# Nanobody substitutions against an HPt domain-containing protein

The target is an HPt domain-containing protein from Tyzzerella sp. An114.

Target sequence: MPMILKELSEILNIDLATTVARFGNNEMLFVRFIKKFPNDKTYSALCEAVENKDYKAIETSAHTLKGIAANLGLSEIQSFSDNIVIAVRNEKYDDIGELFVTLKSVYQKAIDAISCLE

Starting nanobody, numbered sequentially along the chain: QVKLQESGGGLVQPGESLTLSCAVSVRVDEDQLVGWYRQAPGKQREMVASILEDGASDYLDSVKGRFTVSRDNTKNTVKLQMNSLKPEDTAIYYCNALVLVGLIIYNYWGQGTQVTVSS

In silico complex, binder last:
Amino acid sequence: MPMILKELSEILNIDLATTVARFGNNEMLFVRFIKKFPNDKTYSALCEAVENKDYKAIETSAHTLKGIAANLGLSEIQSFSDNIVIAVRNEKYDDIGELFVTLKSVYQKAIDAISCLE
Amino acid sequence: QVKLQESGGGLVQPGESLTLSCAVSVRVDEDQLVGWYRQAPGKQREMVASILEDGASDYLDSVKGRFTVSRDNTKNTVKLQMNSLKPEDTAIYYCNALVLVGLIIYNYWGQGTQVTVSS
Repeated sequence: MPMILKELSEILNIDLATTVARFGNNEMLFVRFIKKFPNDKTYSALCEAVENKDYKAIETSAHTLKGIAANLGLSEIQSFSDNIVIAVRNEKYDDIGELFVTLKSVYQKAIDAISCLE
Repeated sequence: QVKLQESGGGLVQPGESLTLSCAVSVRVDEDQLVGWYRQAPGKQREMVASILEDGASDYLDSVKGRFTVSRDNTKNTVKLQMNSLKPEDTAIYYCNALVLVGLIIYNYWGQGTQVTVSS
């Protein structure tokens, strides 16, 4: 179902005023930017790193995803990516599996919503 | 690395015209928004005009019909044609580029060029 930017922001709890300000208050530029998110390979790199238990790669990918999410106003993805970074840095490796399940849920929600954006 | 080089400012009389130019060294395949901002003494910086890489543009209401932003992607140049200049247009004018590389935002500012409109 097609949707407009305001509807997307309500579904994903994006603070549009703060977020679009990073894009020169240009909504079209923001829409172009956020539509690239489903094609970005950072999440799949994180998935692979988690599967391989490559903790350095997990930290790198999660930290990158956190930054991307912050720029897009995707606060849930930002927060749960940060939790993974913190877990790696504190050597709490046994926590990562469960943290990743949570991130996967909010990531899929975002991808589904963005795919409907006009 | 993006570099912004502004030119074209100066002192003019009301009703005259100036063309500001901003050389923007960016790759052709990158999404970008180039904007002209101005700041008068004691006031906050405000967006005057902006242009996307495909030519879509936006303007401050008070300059619509008088100012035109344009870009030449072959020369990586963005120009602001300022017609019918008024004393209230007096300000330092800045070029700004927001360049999207993948999902990273790069924000660049020029040094500014003074535009003064006097009697």

All structures and outcomes below are computational predictions, judged at the binding interface rather than measured.

## 1. L52T

Leu52, in the binder's CDR2 loop, rests against target Met28 and Leu29. Put simply, L52T is predicted to loosen binding. Threonine only grazes target Asn26 and Arg32, and is probably too short and polar to cover the hydrophobic pair. The starting design remains the parent sequence.

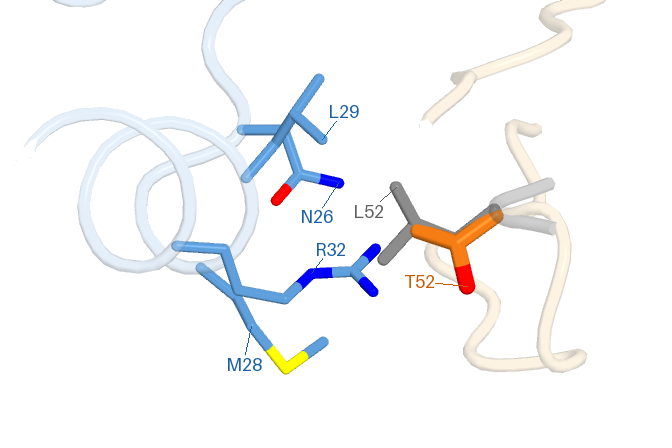
L52T beside target Asn26, Met28, Leu29 and Arg32, with the old side chain in gray, the new one in orange and target residues in blue. Throughout, dashed lines are the polar contacts of just the one model drawn; the text goes by what most predictions agree on, which may be fewer bonds.

## 2. L103F

Leu103, in CDR3, lies against target Phe33, Lys36, Phe37, Asp40 and Ile68. Of the parent sequence and the L103F variant, neither is predicted to bind better. Phenylalanine keeps these neighbors, reaches target Leu72 and forms a backbone hydrogen bond with target Asn71. Binder Ile105 meanwhile trades target Phe33 for Arg22, which may offset the gains. Leu103 stays.

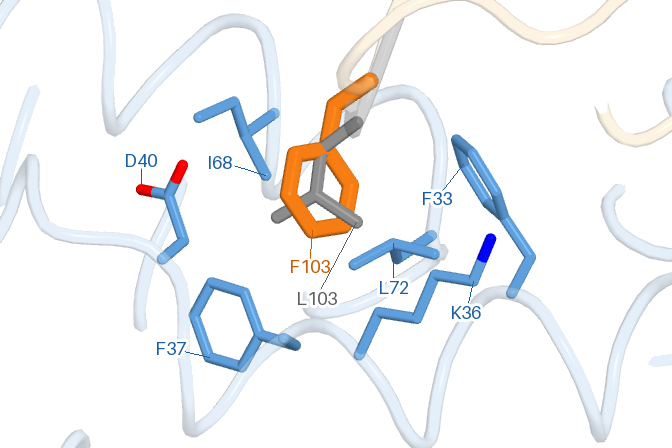
L103F among target Phe33, Lys36, Phe37, Asp40, Ile68 and Leu72.

## 3. G102H

Gly102, in CDR3, just brushes target Phe33 and Lys36. The G102H variant's modelled binding falls below that of the parent sequence. Histidine finds no lasting partner, binder Leu103 loses target Lys36, and binder Ile105 shifts from target Phe33 to Arg22. The loop may need glycine's small size or backbone freedom to seat its neighbors, and Gly102 is kept.

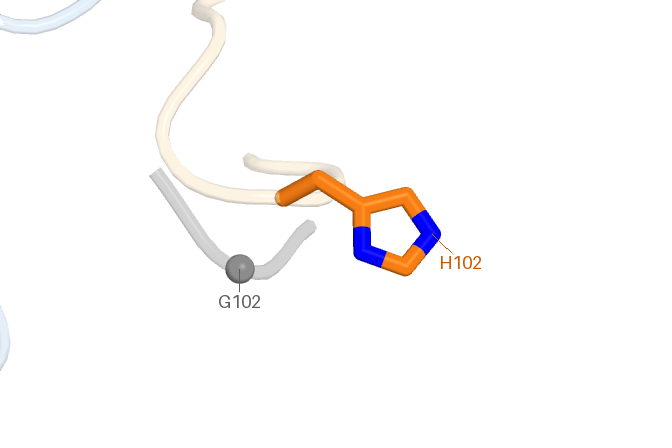
G102H, with no target residue near enough to be drawn.

## 4. L52G

This substitution removes the CDR2 side chain that covers target Met28 and Leu29. With L52G in place, the binder is expected to underperform the parent sequence. Glycine makes no persistent contact with the target, suggesting that the nonpolar surface buried by leucine matters. Leu52 is retained.

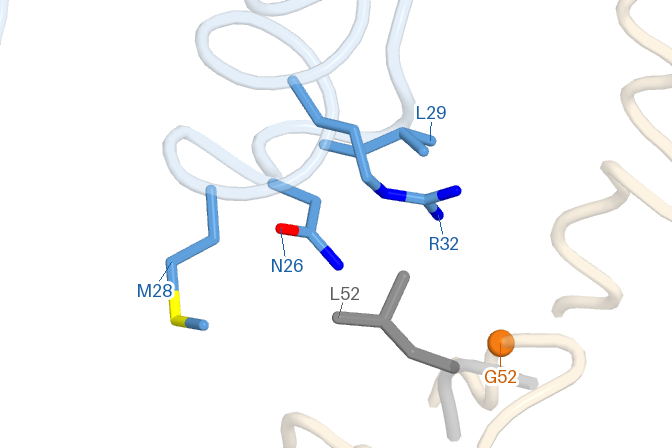
L52G near target Asn26, Met28, Leu29 and Arg32.

## 5. L98I

Leu98, in CDR3, sits against target Phe23 and Leu29. L98I strengthens the binder's predicted hold on the target. Isoleucine touches the same residues, so the contacts do not explain the gain. Its branch point lies closer to the backbone, which may improve the fit or steady the loop. The L98I variant becomes the parent sequence.

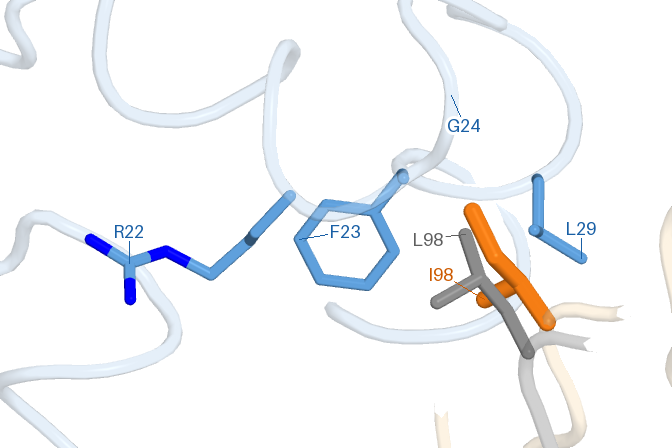
L98I beside target Arg22, Phe23, Gly24 and Leu29.

## 6. L33Y

Leu33, in CDR1, nestles against target Gly24, Asn26 and Leu29. In short, L33Y is predicted to make the binder stick far less tightly.

Tyrosine keeps Asn26 and Leu29, but the surrounding interface rearranges. Binder Tyr37 and Ser50 gain hydrogen bonds to the target's Gly24 backbone and Asn26, respectively, and binder Leu52 meets target Arg32. However, binder Leu100 loses target Phe23 and Leu29, and binder Glu53 loses its salt bridge to Arg32. The bulky ring probably pushes the binder out of register, at a cost the new bonds cannot repay. Leu33 stays.

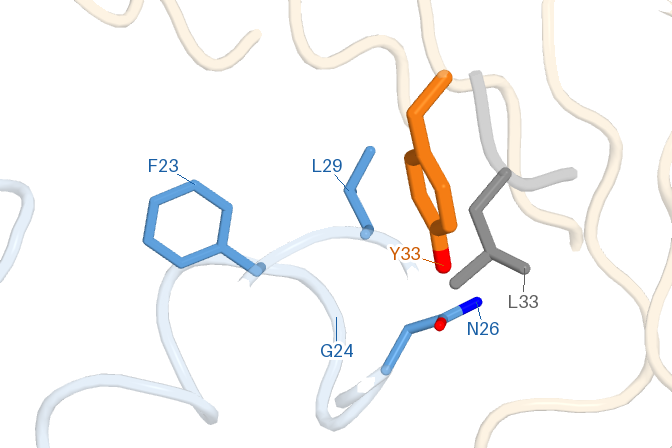
L33Y next to target Phe23, Gly24, Asn26 and Leu29.

## 7. D31S

Asp31, in CDR1, lies against target Arg32 and forms salt bridges with it and with Lys36. Between the parent sequence and the D31S variant, the better predicted binder is the parent. Serine only skims target Leu29, Arg32 and Lys36, and binder Leu103 loses target Phe37. The likely cause is the loss of a negative charge facing basic side chains, and the substitution is dropped.

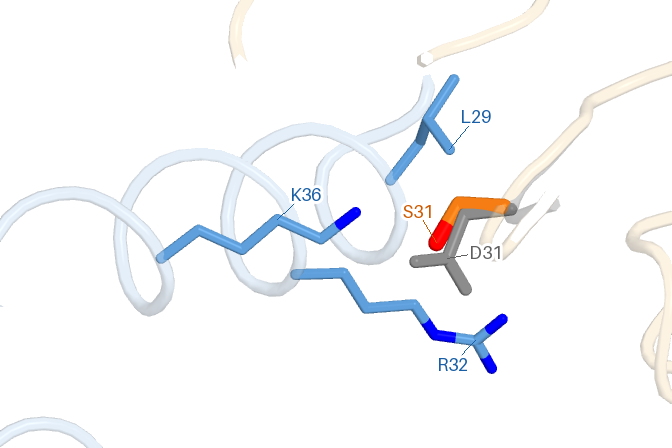
D31S near target Leu29, Arg32 and Lys36.

## 8. L52F

Here an aromatic residue replaces the CDR2 leucine that contacts target Met28 and Leu29. The L52F variant's computed binding trails that of the parent sequence. Phenylalanine keeps both partners and adds target Arg32, but binder Ile105 parts from target Asn71. Hydrophobicity alone seems insufficient, since the larger ring may shift the binder enough to disturb CDR3. Leu52 remains.

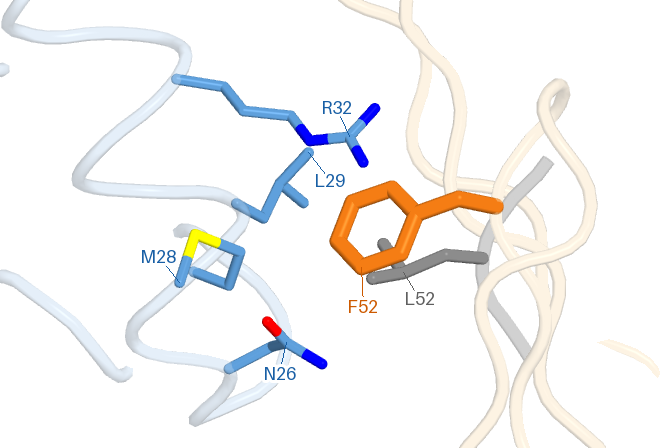
L52F beside target Asn26, Met28, Leu29 and Arg32.

## 9. L52E

This step puts an acidic residue in place of binder Leu52, over target Met28 and Leu29. With L52E, the binder is predicted to fall far short of the parent sequence.

Glutamate gives up the hydrophobic pair for a hydrogen bond to target Asn26 and a salt bridge to target Arg32. Binder Asp54 loses its own bridge to Arg32, and binder Ile98 loses target Leu29. The new charge appears to displace an existing pairing while sacrificing nonpolar contact. The parent is unchanged.

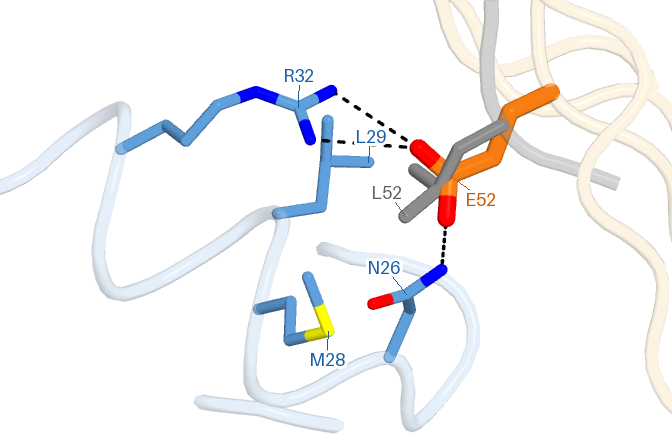
L52E near target Asn26, Met28, Leu29 and Arg32.

## 10. D31F

Phenylalanine replaces binder Asp31, the charged partner of target Arg32 and Lys36. In the models, D31F weakens the binder's grip on the target.

The ring has no stable contact. Binder Tyr37 gains hydrogen bonds to target Asn25 and the Gly24 backbone, while binder Glu53 loses its bridge to target Arg32 and binder Leu100 loses target Phe23. Removing the charge and adding bulk probably lets the binder slide. Asp31 is kept.

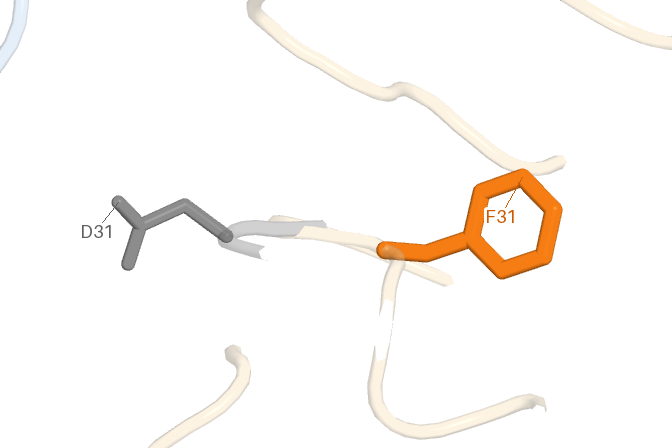
D31F, with the old binder laid onto the new pose and no target residue close enough to be drawn.

## 11. L33H

Histidine replaces the CDR1 leucine that touches target Gly24, Asn26 and Leu29. Put simply, L33H is expected to make binding much weaker.

Histidine retains only Leu29, while binder Tyr37 takes up Gly24, including a hydrogen bond to its backbone, and binder Met47 meets Asn26. As with tyrosine, binder Glu53 loses its bridge to target Arg32 and binder Leu100 loses target Phe23. The shared pattern suggests that a rigid, partly polar ring fits this site poorly. Leu33 is retained.

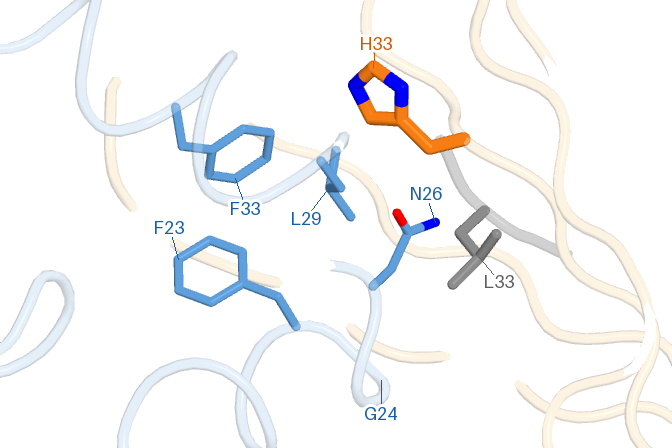
L33H beside target Phe23, Gly24, Asn26, Leu29 and Phe33.

## 12. S50K

Ser50, in CDR2, makes only glancing contact with target Asn26. Of the parent sequence and the S50K variant, the parent is modelled as the stronger binder. Lysine gains a hydrogen bond to the backbone of target Gly24, so the contacts alone do not account for the decline. Confining a long, charged side chain may cost more than the bond returns. Ser50 stays.

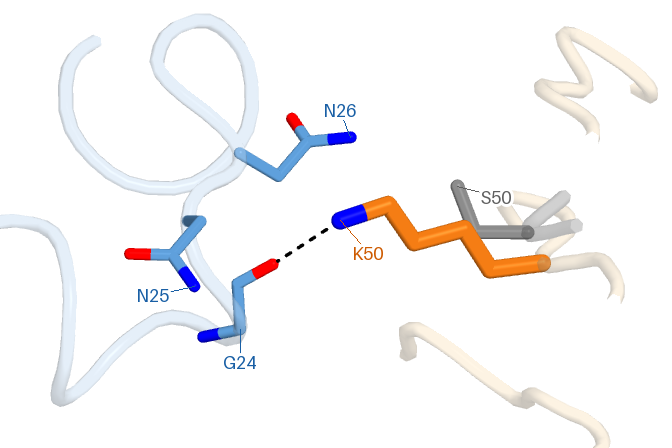
S50K near target Gly24, Asn25 and Asn26.

## 13. D54W

Asp54, in CDR2, forms a salt bridge with target Arg32. The D54W variant's predicted binding parallels that of the parent sequence. Tryptophan lies against the same arginine, and binder Leu52 picks up target Asn26. Contact between the ring and the cationic side chain plausibly compensates for the lost ion pair. With no clear gain, Asp54 is kept.

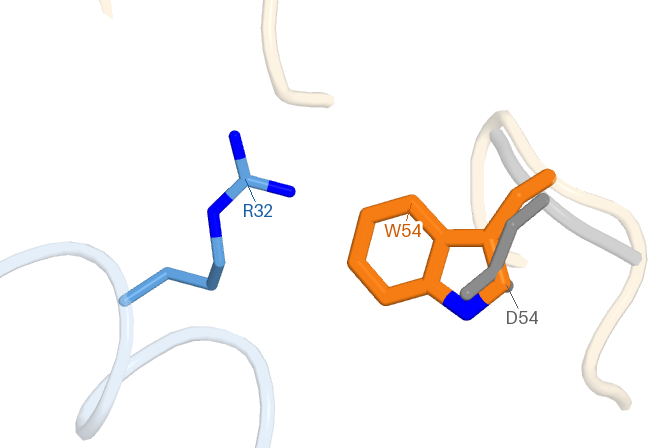
D54W beside target Arg32.

## 14. I98N

Ile98, in CDR3, covers target Phe23 and Leu29. With I98N in place, the binder is predicted to perform far worse than the parent sequence. The variant cannot be placed reliably on the target, so its contacts are unknown. Asparagine is similar in size but polar, which suggests that this patch depends on a hydrophobic partner. Ile98 remains.

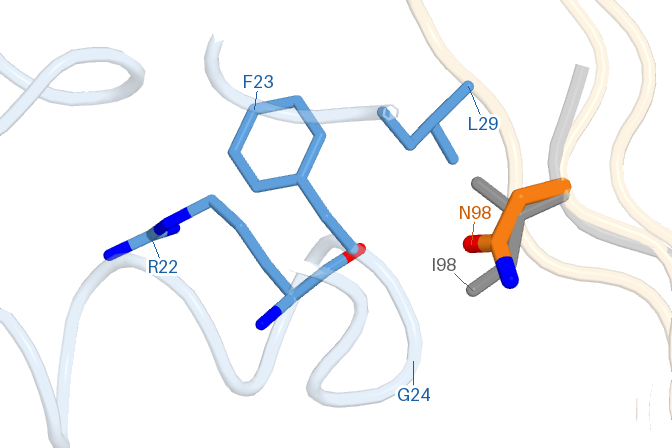
I98N, with the variant laid onto the earlier design's pose, near target Arg22, Phe23, Gly24 and Leu29.

## 15. I104V

Ile104, in CDR3, only grazes target Phe33. I104V leaves the computed hold on the target essentially unchanged. Valine makes the same marginal contact, so the extra carbon of isoleucine probably contributes little to the interface. The substitution is not carried forward.

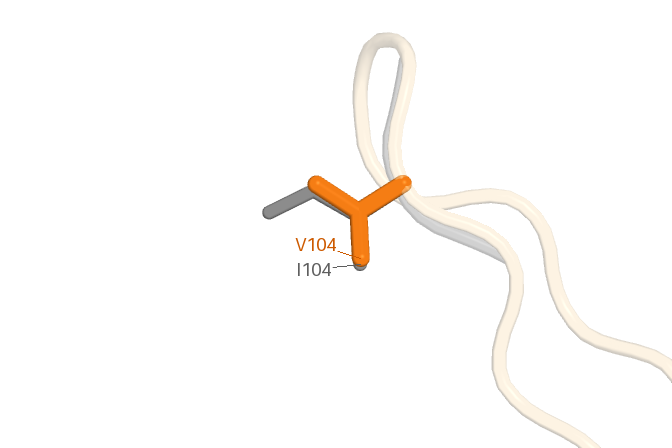
I104V, with no target residue within drawing range.

## 16. D31Q

A neutral amide replaces binder Asp31, which pairs with target Arg32 and Lys36. In short, D31Q is predicted to make the binder stick less tightly. Glutamine still rests against Arg32 but cannot form salt bridges. Together with serine and phenylalanine, it points to negative charge as the useful property here. Asp31 stays.

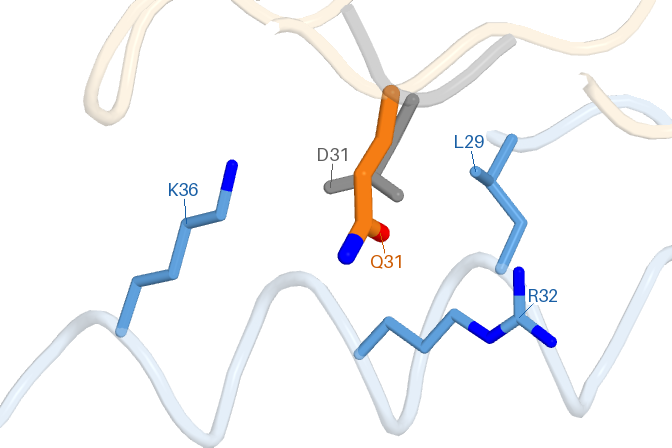
D31Q near target Leu29, Arg32 and Lys36.

## 17. L103M

Methionine replaces the CDR3 leucine bordered by target Phe33, Lys36, Phe37, Asp40 and Ile68. Between the parent sequence and the L103M variant, the better predicted binder is the variant. Its neighbors are the same, leaving the gain unexplained by contacts. A flexible, unbranched chain may conform to the site better than either leucine or phenylalanine. L103M joins L98I in the parent sequence.

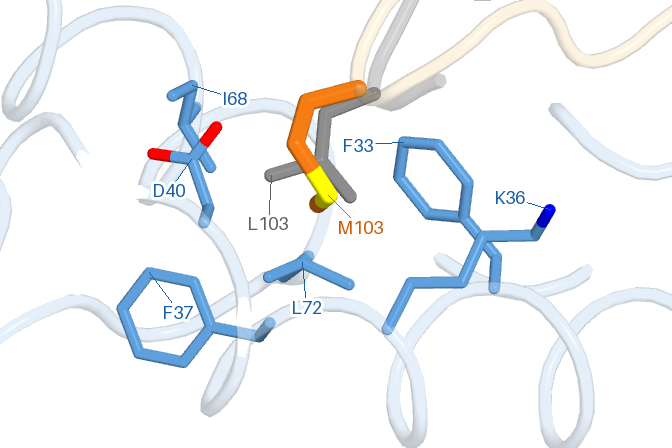
L103M among target Phe33, Lys36, Phe37, Asp40, Ile68 and Leu72.

## 18. D58N

Asp58, in CDR2, has no consistent contact with the target. The D58N variant's modelled binding matches that of the parent sequence. Asparagine just brushes target Asn26, and the position is probably too peripheral for its charge to matter. Asp58 is retained.

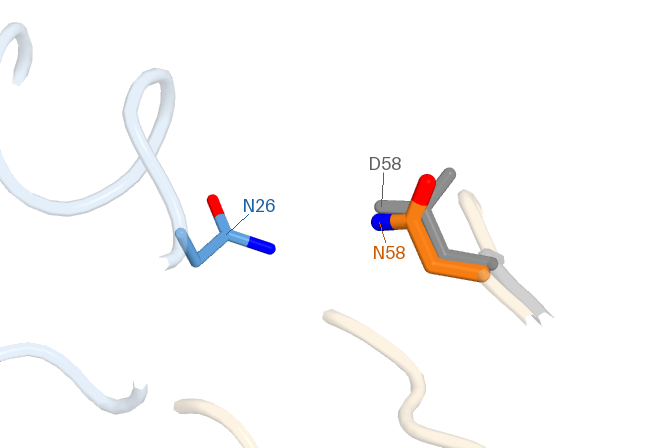
D58N near target Asn26.

## Final design and target preferences

The best design is L98I+L103M. It is predicted to bind far better than the starting nanobody, and its interface is modelled with confidence.

Final sequence: QVKLQESGGGLVQPGESLTLSCAVSVRVDEDQLVGWYRQAPGKQREMVASILEDGASDYLDSVKGRFTVSRDNTKNTVKLQMNSLKPEDTAIYYCNAIVLVGMIIYNYWGQGTQVTVSS

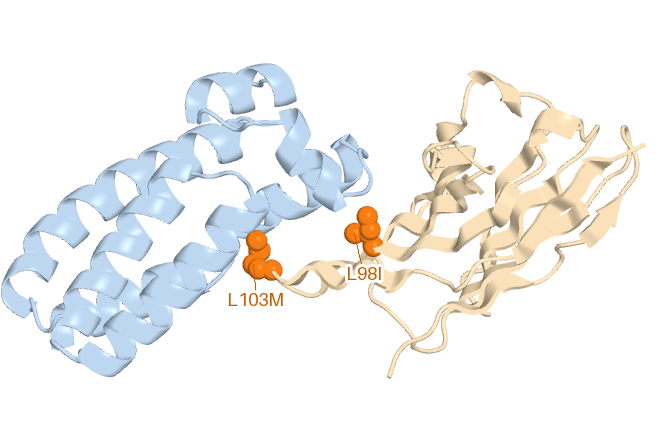
The whole final complex, with the target in pale blue, the binder in pale orange and the side chains that differ from the start as orange spheres.

The predictions favor nonpolar, non-aromatic side chains over the target's largely helical hydrophobic surface. In CDR3, Ile98 covers target Phe23 and Leu29, while Met103 fits among target Phe33, Lys36, Phe37, Asp40 and Ile68. Both gains come from changing shape while keeping hydrophobic character and the same partners. Binder Leu100 and Ile105 also contact target Phe23 and Phe33, although neither is varied here.

Outside CDR3, leucine is preferred over every alternative tried at binder position 33, beside the target loop bearing Gly24 and Asn26, and at position 52, over target Met28 and Leu29. The target's basic residues favor an acidic partner at binder position 31, which pairs with Lys36 in the final design. Binder position 54 accepts either aspartate or tryptophan against target Arg32, and positions 58 and 104 tolerate conservative changes.

The models disfavor rings at binder position 33, smaller, aromatic or charged residues at 52, a polar residue at 98, and loss of the charge at 31. They also favor keeping Ser50 and Gly102 small. Above all, they argue against adding hydrogen bonds or salt bridges at the expense of the existing hydrophobic fit.